# Design review: a minibinder for a Marchantiales SKP1 protein

The target is a SKP1 component POZ domain-containing protein from Marchantiales; the sequence shown may be one domain of it.

Target sequence: MGELQFQSQYRARVKEHKPIILKTRDHDLLEVDEDVAYECLTIQAMSKQLGPKNDPPVRVFMVPLSTKLLKSIIDYCKFQVEWREFVHDNPSESQKAKLKAWDAQYEKLDFNSICDLLLAASYMDVPAMTKMLSKLASTRMPRGAKENRKDPKGDGSSTQSS

Starting design, an 80-residue minibinder: MSKKIKEFKKLIEKEMSDILNEKSSSPEEIQEKIIRILEFMEEANEKKDFYKALEENPELVDFFINELLKSIKKLKKKLL

A model of the two together, with the target as the first chain:
Amino acid sequence: MGELQFQSQYRARVKEHKPIILKTRDHDLLEVDEDVAYECLTIQAMSKQLGPKNDPPVRVFMVPLSTKLLKSIIDYCKFQVEWREFVHDNPSESQKAKLKAWDAQYEKLDFNSICDLLLAASYMDVPAMTKMLSKLASTRMPRGAKENRKDPKGDGSSTQSS
Amino acid sequence: MSKKIKEFKKLIEKEMSDILNEKSSSPEEIQEKIIRILEFMEEANEKKDFYKALEENPELVDFFINELLKSIKKLKKKLL
């Protein structure tokens, strides 16, 4: 009850400050709730540069991301905001499983898509996403398949006749 | 042997160096450089020779990603 009441008051304050508009390199405009946008530490820093005296009624920040990449970043940030509302310092086994399932969806991406997202998440400075994608990029290389398939060369009975 | 890997590393370093060394003084010019780095990665996804090199050479993968991340960090510092 108090948690819901606090969230309701907090959201009313956020609406008074209006959502943040992110303009992509494709010239699309994405309207993002402030708390979601602030998961991107880069956006938080840009907003602080405006200062309280010059806070415009509509905040628009240019980001050098395609609309597709930005949407992927924002979806992750939405999950982080929603998850934070229900997670304490010691997450339950059910909560750990939900986090693991969320991260697992990225395991299905091809390597180059993971790298695109990693660079985008690094620019936007989304620390949890950057750490997850760095780990995936590190472990998703075709190296494992190449190393496992190494032909033994047969070492046939053909000796070098020492 | 590793001569092809060295050639790719030089290509990556030169591309990042060219972008970073271009004169840029406005936030828009710095963001354009970041766009070029992100597009460089995206275009590499479409190049058969580069994708094949990444598949064959995990140390090239680490170098590629780290070099682009370092360059983005440098440009972000100028932007923020």

The site on the target includes a helical stretch carrying F111, N112, C115, D116, L118, L119, S122 and Y123. Around it lie helical residues T42, A45, M46 and Q49, strand residue M62, and loop residues including R25, P64, D125, M141, P142 and R143. The binder meets this surface mainly with helices 2 and 4. All structures and binding effects here are computed, not measured.

Each trial is compared with the baseline, the best design so far, which is initially the starting design.

## Trial 1: E42L/E55A

If E42L/E55A is tested, it is predicted to come out behind the baseline. Binder E42, on helix 2, forms a salt bridge with target R25, and binder E55, on helix 3, rests against target P142. Leucine cannot pair with a charge, and alanine has little reach. Either change could be costly, but the two come together and the variant cannot be placed reliably on the target.

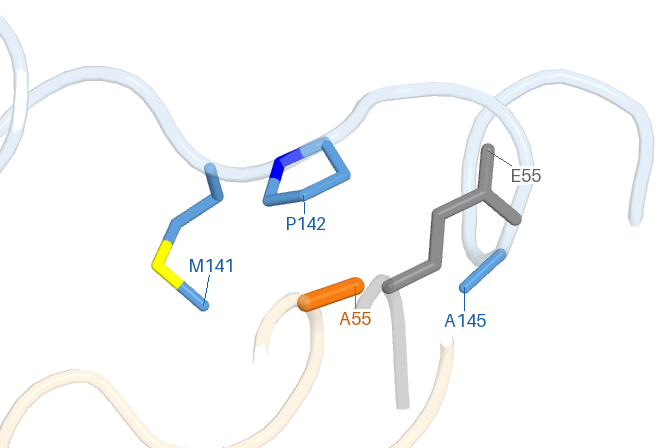
E55A beside target M141, P142 and A145, with the old side chain gray, the new one orange and target residues blue. Only one of the repeated predictions is pictured each time, with dashes for its possible hydrogen bonds; only those that persist from model to model count as bonds in the text.

## Trial 2: E42L/I65V

The change is E42L/I65V, and the predicted hold on the target is looser. The charge facing target R25 is again removed, while binder I65, which touches target C115 from helix 4, loses a carbon. The new pose is uncertain. E42L is common to both trials so far, which suggests the salt bridge matters without isolating it.

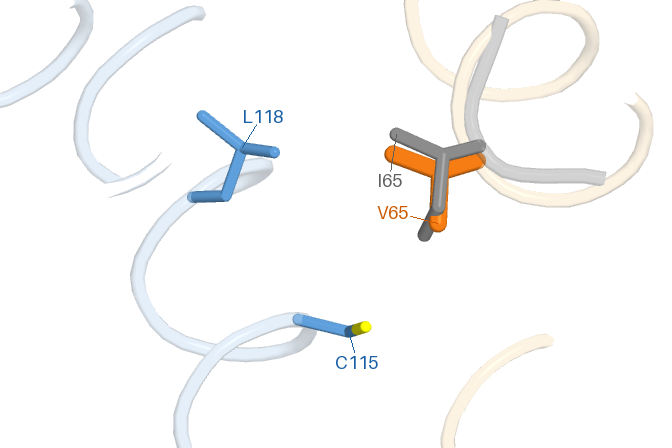
I65V near target C115 and L118, with the variant laid onto the earlier design's pose.

## Trial 3: E39D/L80Q

With E39D/L80Q in place, the binder is expected to underperform the baseline. Binder E39, on helix 2, only grazes target R25. The binder's terminal L80 lies against target T42 and A45, and its backbone hydrogen-bonds to target Q49. Polar glutamine may suit that patch less well, though no dependable pose is available and E39D may contribute.

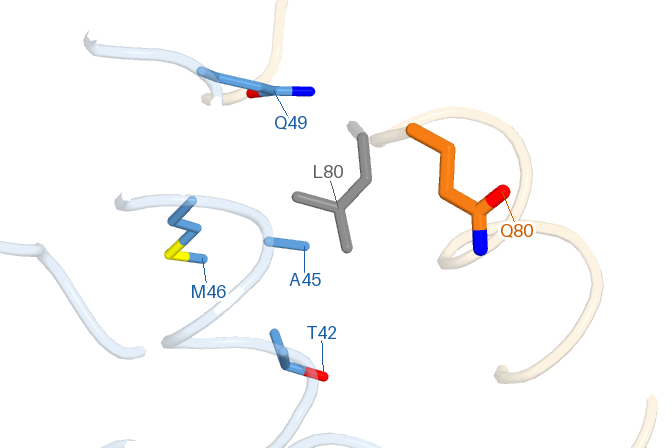
L80Q with target T42, A45, M46 and Q49.

## Trial 4: L69W

L69W is predicted to come out behind the baseline. Binder L69, on helix 4, meets target L119 in a leucine-to-leucine contact. Tryptophan keeps the hydrophobic character but adds a broad, rigid ring system. Crowding is a plausible cause, although the variant's placement is too uncertain to show it.

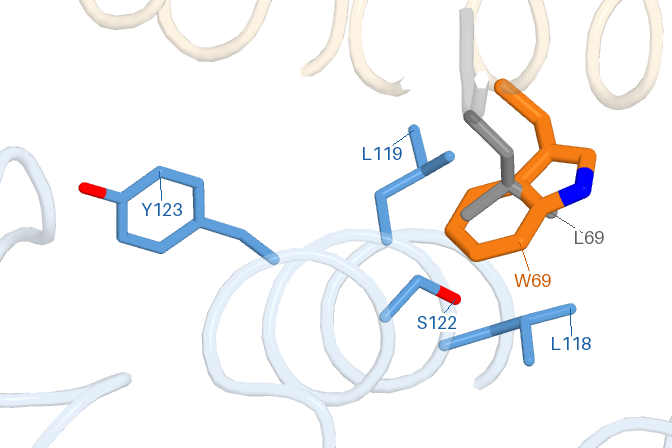
L69W with target L118, L119, S122 and Y123.

## Trial 5: Q31N/I35L

Q31N/I35L loosens the binder's computed hold. On helix 2, binder Q31 hydrogen-bonds to the backbone of target M62, and binder I35 sits against target R25 and P64. Asparagine may be too short for that bond, and leucine branches at a different point from isoleucine. With no trustworthy pose, neither explanation can be singled out. The starting design remains the baseline.

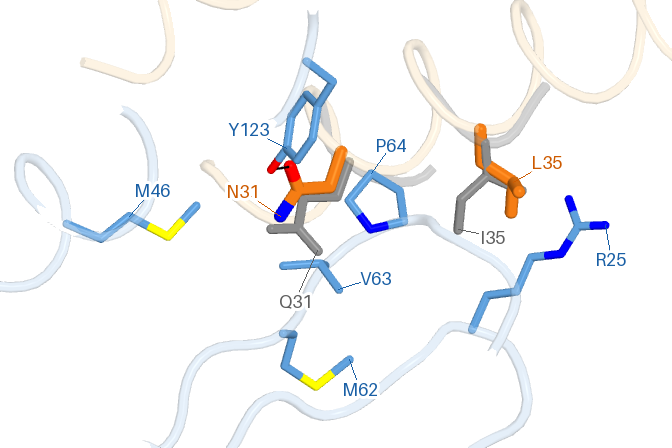
Q31N/I35L among target R25, M46, M62, V63, P64 and Y123.

## Trial 6: M41N

With M41N in place, the binder is predicted to outbind the baseline by a wide margin. Binder M41, on helix 2, lies across target N112, C115 and L119. Asparagine keeps the L119 contact and adds a hydrogen bond to target D116. Elsewhere, binder L38 gains contact with target P64, and binder E55 leaves target P142.

The likely lesson is that this position borders a charged group: an amide can donate a hydrogen bond to the carboxylate, which methionine's side chain cannot. M41N is carried forward.

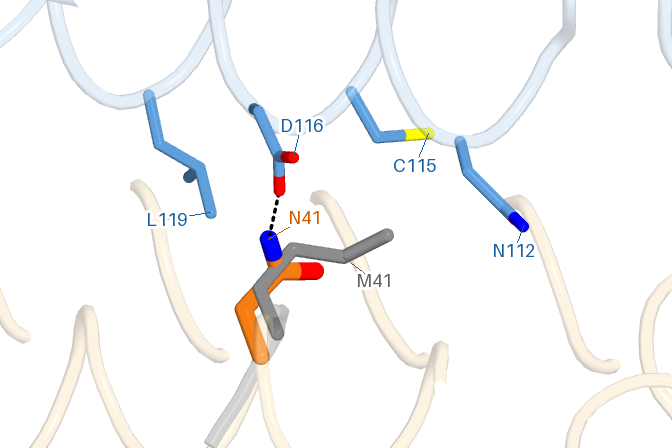
M41N with target N112, C115, D116 and L119.

## Trial 7: K23P

If K23P is tested, it is expected to come out ahead of the baseline. Binder position 23 lies in a loop and makes no lasting target contact as either residue, so contacts do not explain the gain. Proline restricts the backbone and might steady the loop leading into helix 2. K23P joins M41N in the baseline.

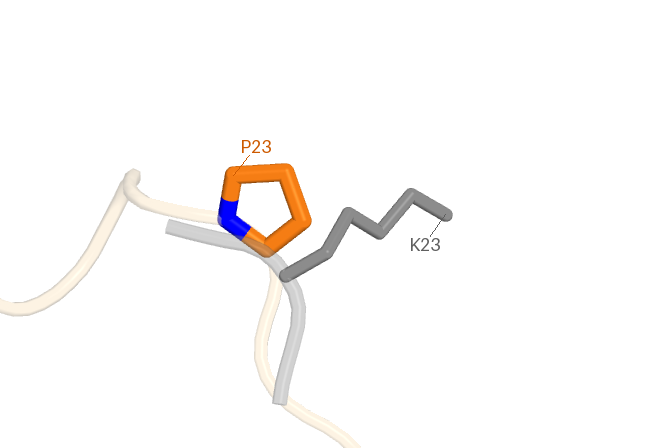
K23P, with no target residue close enough to be drawn.

## Trial 8: I72T

The change is I72T, and the modelled hold is much looser. Binder I72, on helix 4, spans target L119 and Y123, whereas threonine reaches only Y123. Binder K76 also loses its hydrogen bond to the backbone of target S122, and binder L79 comes off target Y123. The smaller, more polar side chain seems to underfill a hydrophobic spot that helps seat the end of the helix.

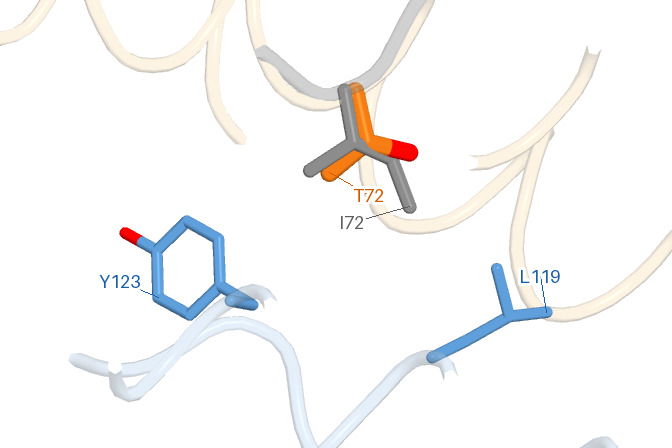
I72T with target L119 and Y123.

## Trial 9: Q31L/I35L

With Q31L/I35L, predicted binding falls far short of the baseline. Binder L31 touches target Y123 but cannot make glutamine's hydrogen bond to the target M62 backbone. Binder L35 keeps target P64 and trades R25 for L65 and L119.

The pose shifts. Binder I34 loses target P64 and Y123, and binder L38 loses target L119. Binder E32 and R36 now meet target R25, the latter bringing like charges together. Both trials that alter positions 31 and 35 fare poorly, suggesting that the original pair helps position helix 2, though their roles are not separated.

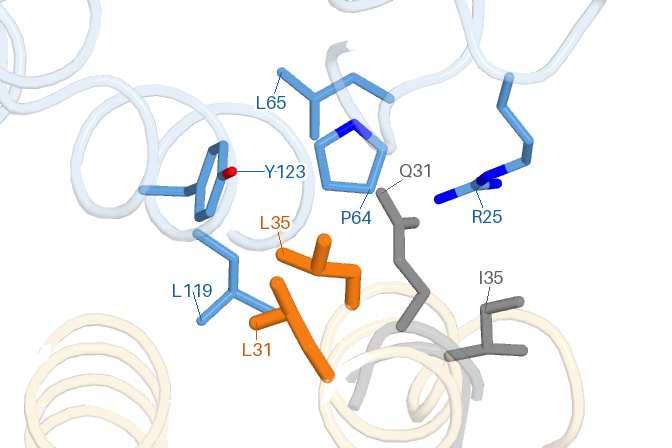
Q31L/I35L near target R25, P64, L65, L119 and Y123, with the old binder laid onto the new pose.

## Trial 10: L80M

L80M is predicted to finish behind the baseline. Methionine at the binder's terminus keeps the contact with target T42 and the backbone hydrogen bond to target Q49, but touches target M46 in place of A45. Hydrophobicity alone appears insufficient here; branched leucine may fit better than a flexible, straight chain.

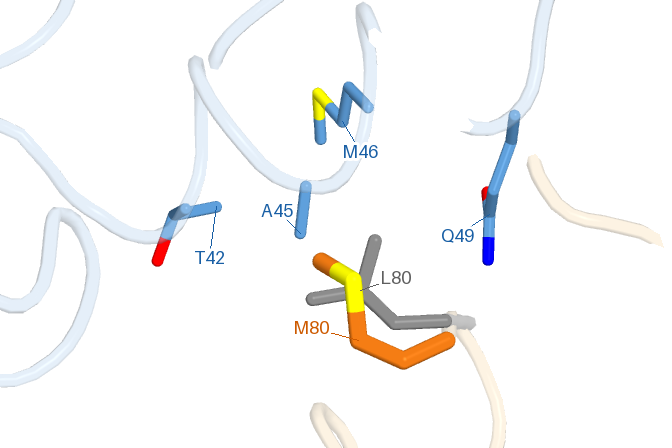
L80M with target T42, A45, M46 and Q49.

## Trial 11: I72A

I72A greatly loosens the predicted hold. Like threonine, alanine keeps target Y123 and loses target L119, and binder K76 and L79 give up the same contacts as in trial 8. Binder N45 also leaves target N112. New contacts from binder L38 to target Y123 and binder L69 to target S122 do not compensate. Since alanine is nonpolar, lost hydrophobic bulk is the simplest explanation for both mutations at position 72.

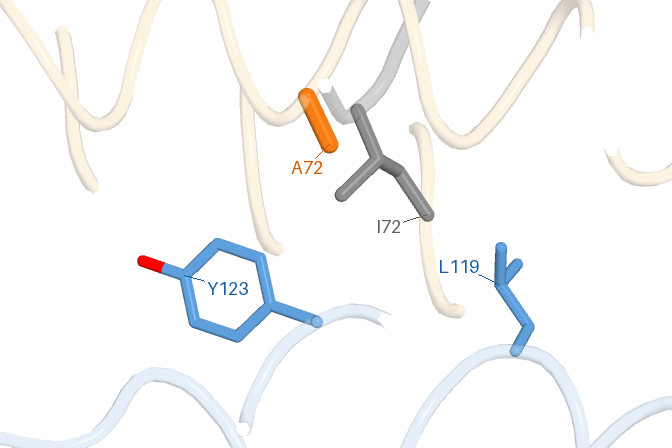
I72A with target L119 and Y123.

## Trial 12: N45R/V61T

With N45R/V61T in place, the binder is expected to outbind the baseline. On helix 2, binder N45 simply touches target N112. Arginine keeps that contact, hydrogen-bonds to the N112 backbone and forms a salt bridge with target D116. On helix 4, binder T61 meets target F111 and M141 as valine does. Binder Q31, I65 and L69 gain packing against target M62, F111 and L118, respectively.

A long, positive side chain suits the acidic D116, but neither mutation is tried alone, so the credit belongs to the pair. Both enter the baseline.

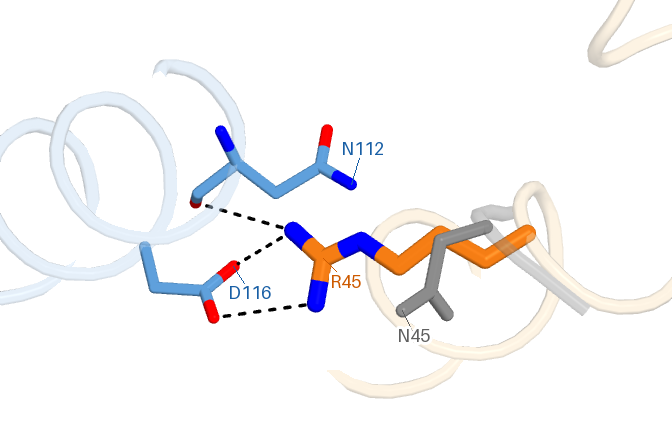
N45R with target N112 and D116.

## Trial 13: L68I

If L68I is tested, it is predicted to come out far behind the baseline. Binder position 68, on helix 4, touches target L119 either way, and the differences appear elsewhere. Binder Y51 loses its hydrogen bond to target N112, and binder I65 and L69 lose target F111 and L118. Binder K76 and L80 gain packing against target T42 and M46. Isoleucine branches closer to the backbone, which may alter how the helix sits despite its identical size.

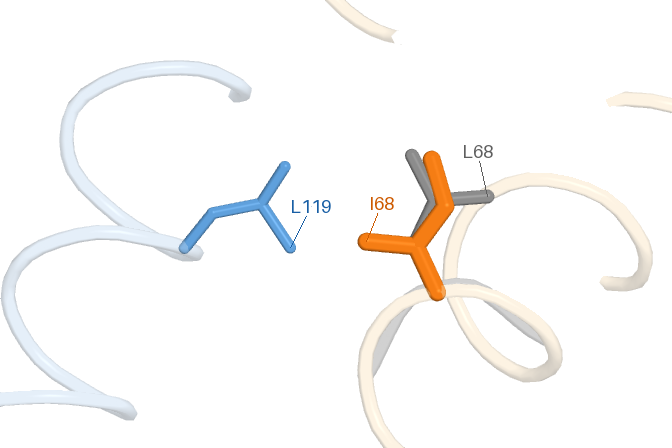
L68I with target L119.

## Trial 14: E56F

The change is E56F, and the computed hold is looser. Binder E56, on helix 3, just brushes target R143. Phenylalanine skims target P142, R143, G144 and A145 without settling against them. Such faint contacts explain little; the cost may come from losing a negative charge near arginine or leaving an aromatic ring exposed.

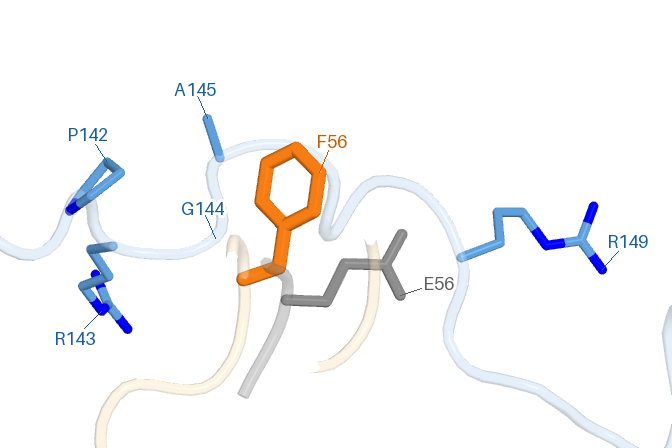
E56F near target P142, R143, G144, A145 and R149.

## Trial 15: L80E

With L80E in place, the binder is predicted to underperform the baseline severely. A carboxylate replaces the leucine side chain that lies against target T42 and A45, and no reliable pose emerges. Those residues offer no countercharge, so glutamate would probably be costly to bury. This fits the preference for leucine suggested by trials 3 and 10.

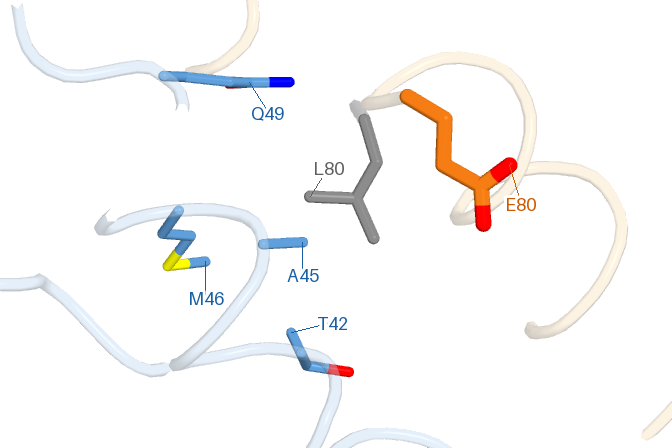
L80E with target T42, A45, M46 and Q49.

## The resulting design

The best design overall carries K23P/M41N/N45R/V61T. It is predicted to bind far better than the starting design, and its interface is modelled with confidence.

Final sequence: MSKKIKEFKKLIEKEMSDILNEPSSSPEEIQEKIIRILEFNEEAREKKDFYKALEENPELTDFFINELLKSIKKLKKKLL

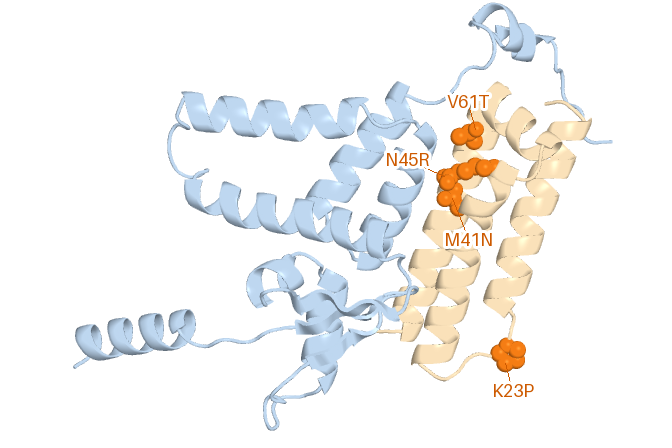
The whole final complex, with the target pale blue, the binder pale orange and side chains that differ from the start as orange spheres.

## What this target wants

The predictions favor a closely fitted hydrophobic center. Binder L38, L68, L69 and I72 gather around target L119, while binder I34, I72 and L79 cover target Y123. Shape appears to matter, with leucine preferred at 68 and 69, isoleucine at 72, and leucine at 80 against target T42 and A45.

Around that center, they favor matched polar groups. Target D116 takes a hydrogen bond from binder N41 and a salt bridge from binder R45, the latter favored in company with T61. The modelled interface also pairs binder Q31 with the target M62 backbone, binder E42 with target R25, and binder K76 with target D125 and nearby backbone. Away from the interface, proline is preferred at binder position 23.

The predictions argue against shrinking binder I72, moving the branch of L68, putting large aromatics at 69 or 56, and replacing L80 with methionine or, especially, glutamate. They also favor keeping Q31, I35 and E42, although that evidence comes only from paired mutations.